# Successive changes to a minibinder against a DUF4404 family protein

The target is a DUF4404 family protein from a Chloroflexota bacterium.

Target sequence: MENSNLNKSLNDLNTELQQTEPTEKTQATVAALKQDVSPMVEQPDADHAPDYQSLGERLNLALVDLDVDHPKLSTAIRTVLDDLAAVGI

Starting binder sequence: SSMSLEEVEEIIERRIERMVRQAERNAELFIEKFAERFYAASETSGEAESPEAEREIRARAEQFLRQQLERFERNQARFLARLLRAAQ

Predicted starting complex, target first:
Amino acid sequence: MENSNLNKSLNDLNTELQQTEPTEKTQATVAALKQDVSPMVEQPDADHAPDYQSLGERLNLALVDLDVDHPKLSTAIRTVLDDLAAVGI
Amino acid sequence: SSMSLEEVEEIIERRIERMVRQAERNAELFIEKFAERFYAASETSGEAESPEAEREIRARAEQFLRQQLERFERNQARFLARLLRAAQ
Repeated sequence: MENSNLNKSLNDLNTELQQTEPTEKTQATVAALKQDVSPMVEQPDADHAPDYQSLGERLNLALVDLDVDHPKLSTAIRTVLDDLAAVGI
Repeated sequence: SSMSLEEVEEIIERRIERMVRQAERNAELFIEKFAERFYAASETSGEAESPEAEREIRARAEQFLRQQLERFERNQARFLARLLRAAQ
């Protein structure tokens, strides 16, 4: 059940990442998050648990860049962070 | 193998310390990046640093830090609840 919530929030984050038009200052951060999230969404049955700690750290840092310009994306990031915390990250 | 209560308490304490340090580092980075954006937007109006700009940057950084700490506290509570369920 908890991994199912995380898979849903990762899917939602991926959708928001695809729909976001980055600014010049946020383009690298958005692109890096797409690279981090795509494999987890495309291969949900693979073991991604070794990557969850570093994903959480990168998502927290990404909020520094994204919170002002991208409120919907930031909300999706926070939902993933909450679901990561629920599985012990 | 099971953990003692003292081991659980140590894990929680270390996690809290990491979360606080991360929030403080992120707030410092936020101040730097928000100030850069604030003064870049002012560049078209030709402005230098001012007391009003400094207050706005500080207020926004305090808001960011508060949001970060509230989320960390909520997440710590969820983590503790998970540990307690696993210890049944």

All structures and binding outcomes here were predicted from models of the binder with its target, and none was measured.

## Mutant 1: F30H and F64W

With F30H in the binder's first helix and F64W in its second, the modelled interaction got weaker. Both positions stayed aromatic, one becoming more polar and the other bulkier. The model could not place either this mutant or the starting design reliably on the target, so no contact explained the difference. The starting design remained the incumbent, the best design so far.

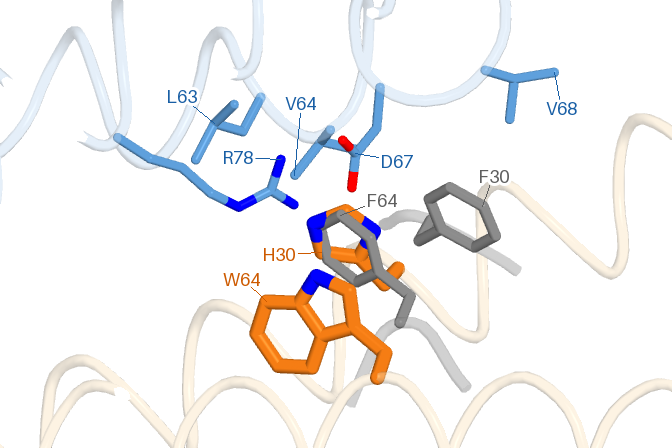
F30H and F64W are shown with target Leu63, Val64, Asp67, Val68 and Arg78, with old side chains in gray, new ones in orange and target residues in blue. Each close-up shows one of several predicted models, with close polar atoms joined by dashes; the text counts only contacts that most of the models share.

## Mutant 2: R60K and R71K

R60K and R71K, both in the second helix, gave a mutant that scored below the incumbent. Lysine keeps arginine's positive charge but offers fewer hydrogen bond donors. With the binding position still uncertain, there was no telling whether that mattered.

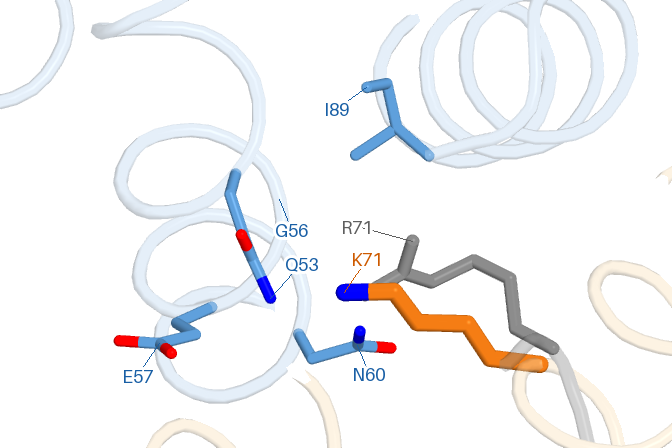
R71K is shown with target Gln53, Gly56, Glu57, Asn60 and Ile89, with the old binder laid onto the new pose.

## Mutant 3: V8L, Q67E and R78A

The mutant carrying V8L, Q67E and R78A was expected to be a weaker binder. It enlarged a hydrophobic side chain in the first helix, while the second helix gained an acid and lost a base. No dependable complex emerged to separate these effects.

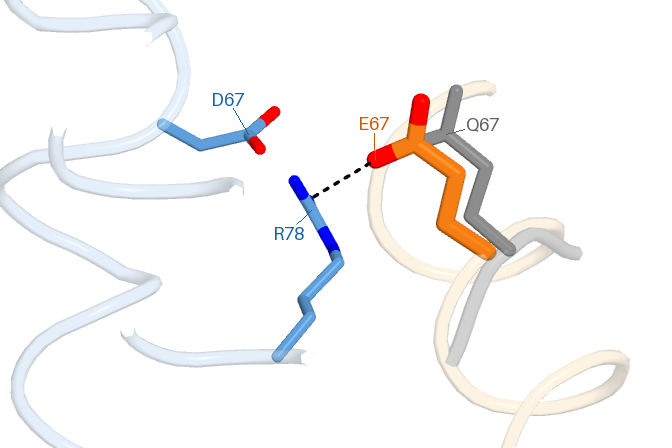
Q67E is shown with target Asp67 and Arg78.

## Mutant 4: Q22N, L29E and F64L

Q22N, L29E and F64L together made binding less likely, by the model. The first helix had an amide shortened and a leucine replaced by an acid, and the second lost an aromatic ring. Less hydrophobic surface may have hurt, but there were no trustworthy contacts to check.

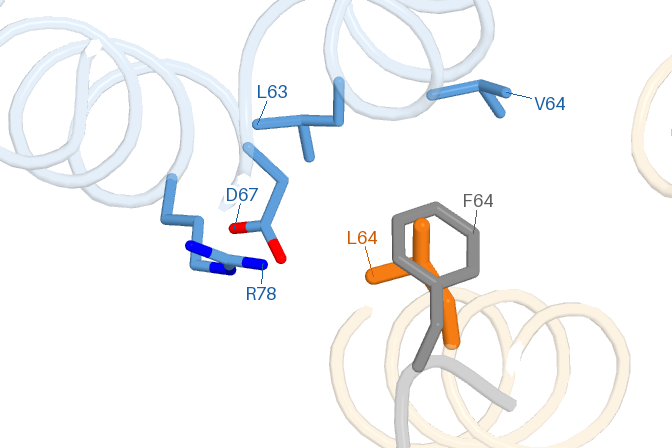
F64L is shown with target Leu63, Val64, Asp67 and Arg78.

## Mutant 5: R15M and N75Y

Combining R15M with N75Y weakened the modelled interaction. Methionine removed a charge from the first helix, and tyrosine put a large ring in place of a small amide on the second. The binder still had no settled position on the target.

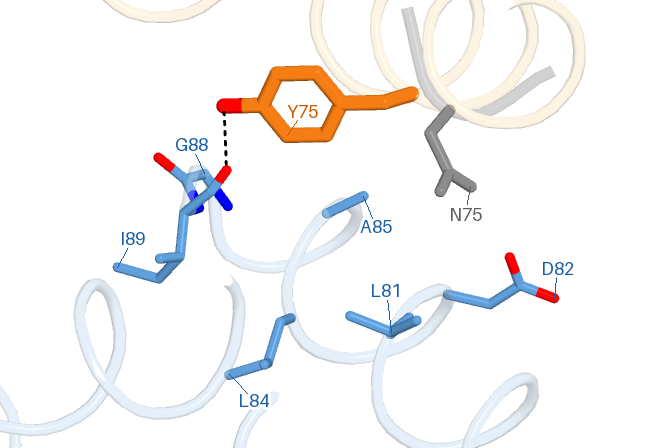
N75Y is shown with target Leu81, Asp82, Leu84, Ala85, Gly88 and Ile89.

## Mutant 6: F30R, K33R and R82M

F30R, K33R and R82M scored below the incumbent as a set. The first helix traded a ring for a positive charge and one base for another, while the second lost a charge near its end. The docking remained too uncertain to suggest a cause.

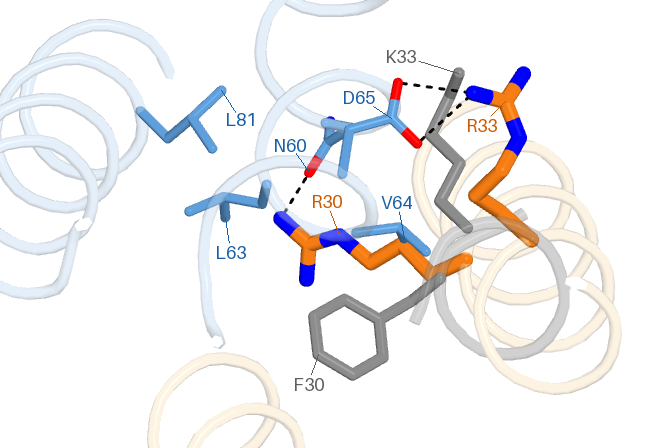
F30R and K33R are shown with target Asn60, Leu63, Val64, Asp65 and Leu81, with the old binder laid onto the new pose.

## Mutant 7: N26V and R82E

With N26V and R82E, the design was expected to bind more weakly. Valine brought a nonpolar, branched side chain into the first helix, and glutamate reversed a charge on the second. Neither could be tied to a credible contact.

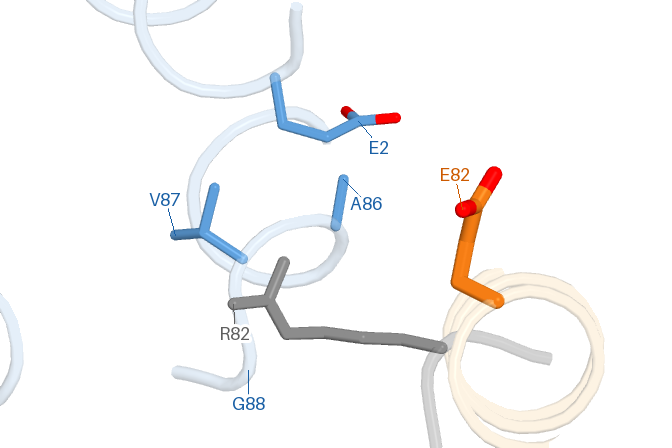
R82E is shown with target Glu2, Ala86, Val87 and Gly88.

## Mutant 8: R15E, R37D and R74N

The model rated the mutant with R15E, R37D and R74N less likely to bind. Replacing three arginines with two acids and an amide made the binder markedly more negative. That could disfavor an acid-rich target like this one, though no reliable complex supported the idea.

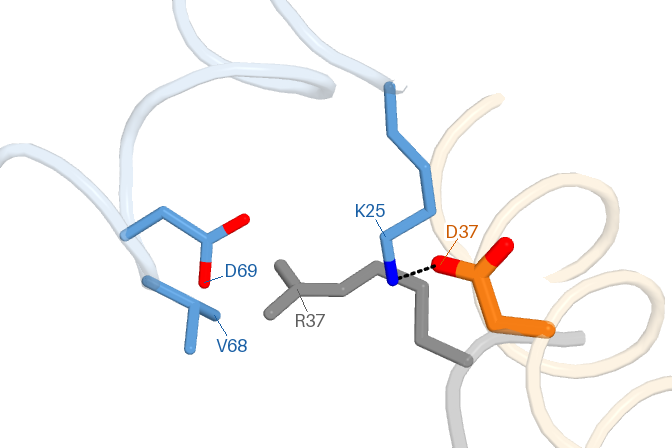
R37D is shown with target Lys25, Val68 and Asp69.

## Mutant 9: L29T and R60K

L29T paired with R60K also scored below the incumbent. Threonine made position 29 of the first helix smaller and more polar, while position 60 kept its charge. The binding arrangement stayed unresolved and offered no explanation.

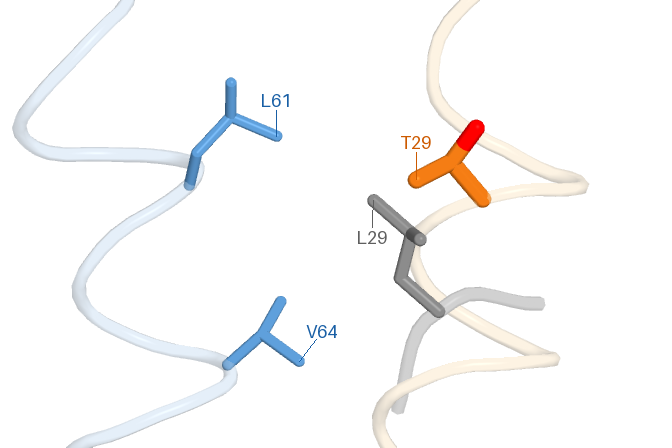
L29T is shown with target Leu61 and Val64.

## Mutant 10: N26A, E36H and R78Q

After N26A, E36H and R78Q, the modelled interaction was weaker. These changes trimmed an amide to a methyl group and removed a charge from each helix. Again the model found no convincing fit, and the starting design stayed the incumbent.

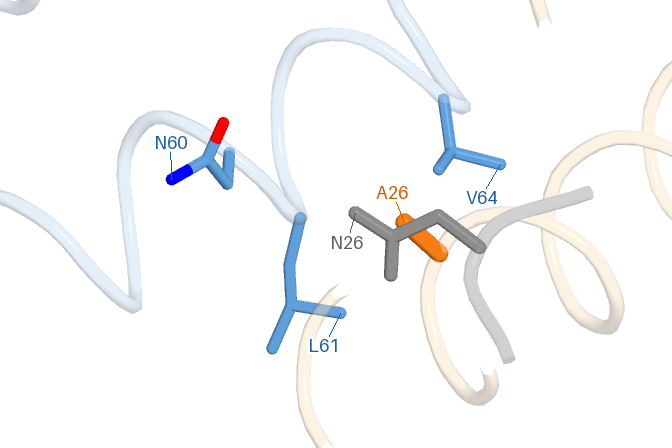
N26A is shown with target Asn60, Leu61 and Val64.

## Mutant 11: Q67E and N75Q

Q67E and N75Q, both in the second helix, made the modelled interaction far stronger. The binder now took up a well-defined position. Its Glu67 lay against target Arg78 and formed a salt bridge, which the neutral glutamine could not have done. Its Gln75 packed against target Ala85, Gly88 and Ile89 and hydrogen bonded to the backbone of Ile89.

Glutamine is one methylene longer than asparagine, which may have let it reach the target's terminal loop. Q67E had not sufficed among the changes of mutant 3, and N75Q was never tried alone, so the gain belonged to the pair. This mutant became the incumbent.

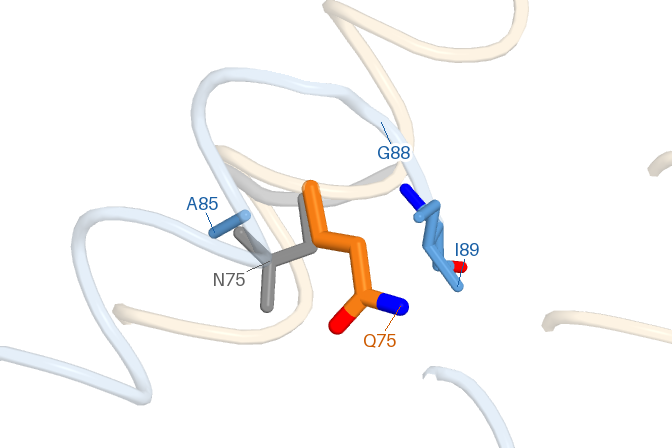
N75Q is shown with target Ala85, Gly88 and Ile89, with the old binder laid onto the new pose.

## Mutant 12: K33M and E67T

The mutant with K33M and E67T scored far below the incumbent. Binder Lys33 had packed against target Val64 and Asp65 and formed a salt bridge with the latter, while binder Glu67 had paired with target Arg78. Methionine and threonine are uncharged, so each helix lost a salt bridge. That double loss plausibly explained why the model could no longer place the binder. Both changes were discarded.

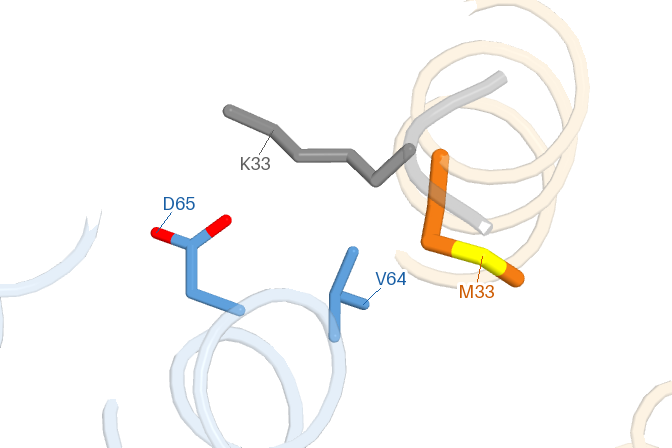
K33M is shown with target Val64 and Asp65, with the mutant laid onto the earlier design's pose.

## Mutant 13: F30Y and R78Q

F30Y with R78Q was expected to be a stronger binder. In the first helix, Phe30 had only grazed target Val64 and Asp67. Tyr30 packed against Asp67 and hydrogen bonded to it, a good use of the added hydroxyl beside an acid.

In the second helix, binder Arg78 had formed a salt bridge with target Glu2, hydrogen bonded to the backbone of Ala86 and rested on Ala86 and Gly88. Gln78 kept only the packing on Ala86. The new tyrosine bond may have outweighed those losses, although the changes were not tested separately. Both passed into the new incumbent.

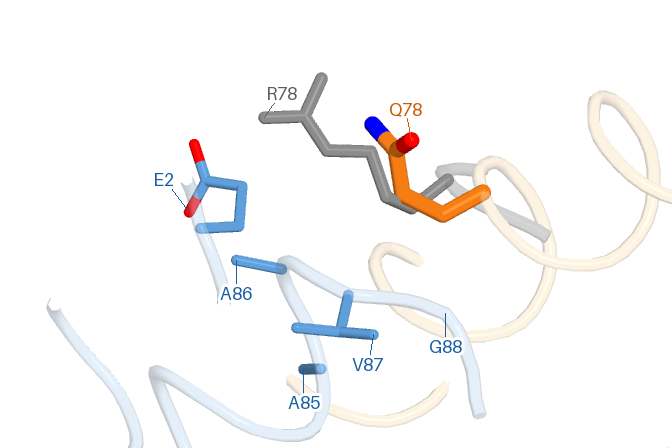
R78Q is shown with target Glu2, Ala85, Ala86, Val87 and Gly88.

## Mutant 14: E36L and R82W

E36L and R82W left the design much less likely to bind, by the model. Binder Glu36, in the first helix, had formed a salt bridge with target Lys25. Binder Arg82, in the second, had brushed target Val87, Gly88 and Ile89. Neither Leu36 nor Trp82 kept a consistent contact, so the mutant apparently gave up a charge pair for hydrophobic groups with nothing to rest on. The incumbent was retained.

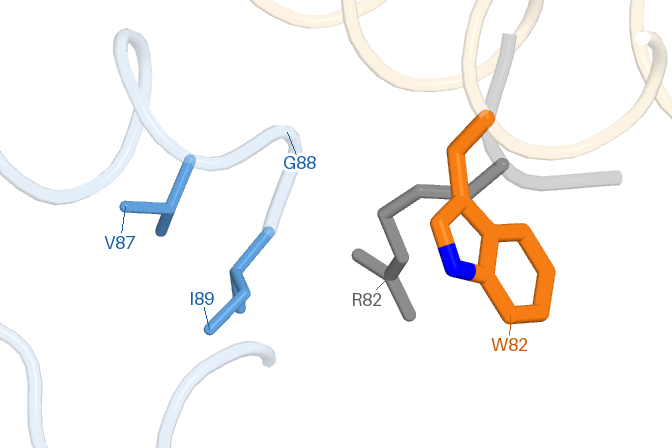
R82W is shown with target Val87, Gly88 and Ile89.

## Mutant 15: Q22N, N26V and Y30M

With Q22N, N26V and Y30M along the first helix, the modelled interaction got much weaker. Binder Gln22 had packed on target Glu57 and hydrogen bonded to its backbone, Asn26 had lain against target Leu61 and Val64, and Tyr30 had bonded to target Asp67. The mutant had no dependable placement. Methionine cannot replace the tyrosine's hydroxyl, which offered one possible cause, but the three changes could not be disentangled and none was kept.

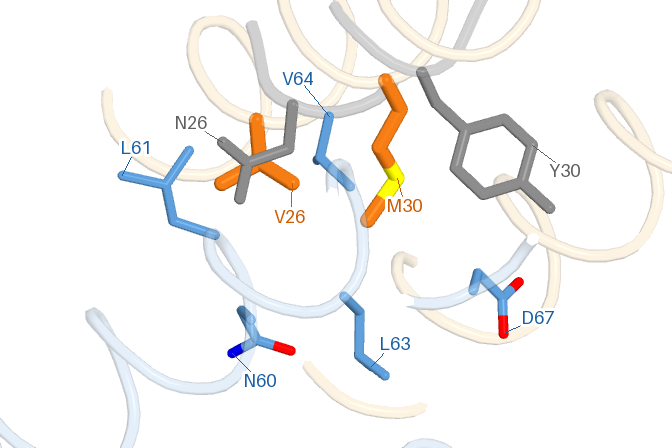
Y30M and N26V are shown with target Asn60, Leu61, Leu63, Val64 and Asp67, with the mutant laid onto the earlier design's pose.

## Mutant 16: Y30M and R37Q

Y30M together with R37Q scored far below the incumbent. Binder Arg37 had packed on target Val68 and Asp69 and formed a salt bridge with Asp69. Glutamine removed that charge while methionine removed the hydroxyl facing target Asp67, and the binder again lost its defined position. Y30M had now appeared in two large setbacks, suggesting that the tyrosine mattered without isolating its effect. The incumbent stood.

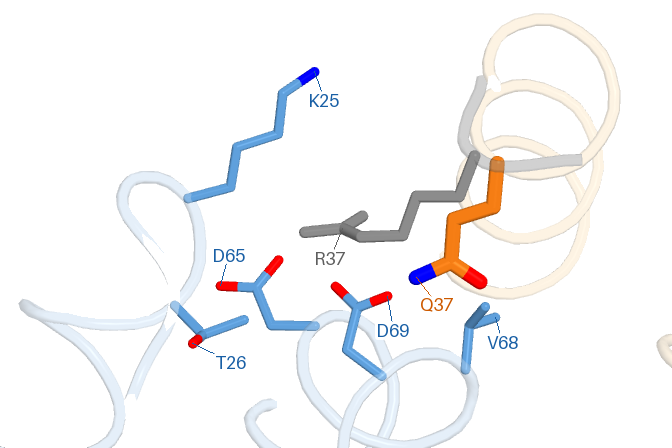
R37Q is shown with target Lys25, Thr26, Asp65, Val68 and Asp69, with the mutant laid onto the earlier design's pose.

## Mutant 17: Q22N, F34L and R74V

Q22N, F34L and R74V made the modelled interaction stronger. In the first helix, the shorter Asn22 lost the glutamine's backbone hydrogen bond and only skimmed target Glu57. Leu34 likewise had just a glancing contact with target Val68, where Phe34 had packed. In the second helix, binder Arg74 had formed a salt bridge with target Asp82, whereas Val74 packed on Ala85.

A small hydrophobic side chain suits an alanine surface, and binder Arg71 supplied a salt bridge to Asp82 in this mutant. Still, more was visibly lost than gained, so the contacts did not fully explain the result. All three changes were carried forward.

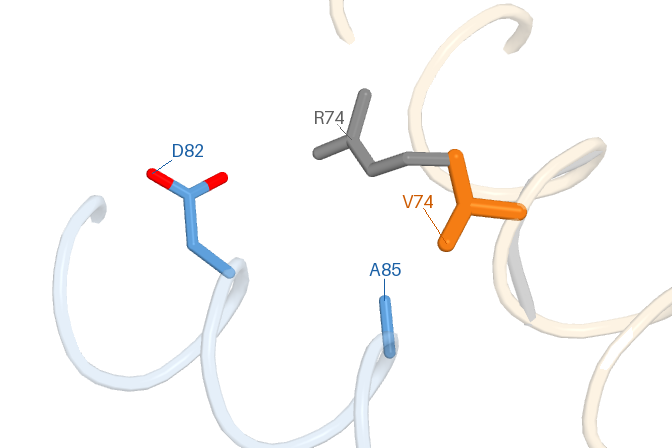
R74V is shown with target Asp82 and Ala85.

## The resulting design

Mutant 17 was the best design overall. It carried Q22N, F30Y, F34L, Q67E, R74V, N75Q and R78Q, had a confidently predicted interface, and was expected to be a far stronger binder than the starting design.

Final binder sequence: SSMSLEEVEEIIERRIERMVRNAERNAELYIEKLAERFYAASETSGEAESPEAEREIRARAEQFLREQLERFEVQQAQFLARLLRAAQ

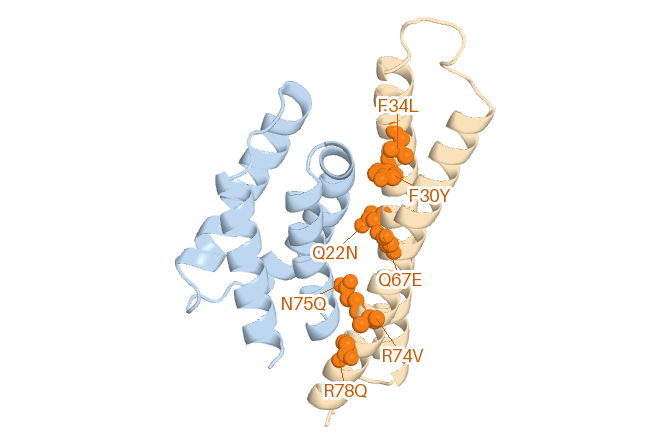
The whole final complex is shown with the target in pale blue, the binder in pale orange and the side chains that differ from the start as orange spheres.

## What this target wants from a binder

The predictions favor a first helix that matches a row of target acids: binder Arg18 with Glu57, Lys33 with Asp65, Arg37 with Asp69, and the hydroxyl of Tyr30 with Asp67. On the second helix they favor an acid at 67 for target Arg78 and a base at 71 for target Asp82.

Alongside these pairs, the models favor nonpolar packing, with binder Leu29 and Phe64 on target Val64, Phe64 also on Leu63, and Val74 on Ala85. The target's terminal Ile89 offers backbone hydrogen bonds to long polar side chains, here binder Arg15 and Gln75. Binder Gln68, Gln78 and Arg82 add packing on target Asn60, Ala86 and Gly88, respectively.

The predictions argue against neutralizing binder positions 33 and 67 together, replacing Tyr30 with methionine, or placing large hydrophobic residues at 36 and 82, though all this evidence came from combined changes. Not every salt bridge needed keeping, since those from binder positions 74 and 78 were lost in mutants predicted to bind more strongly.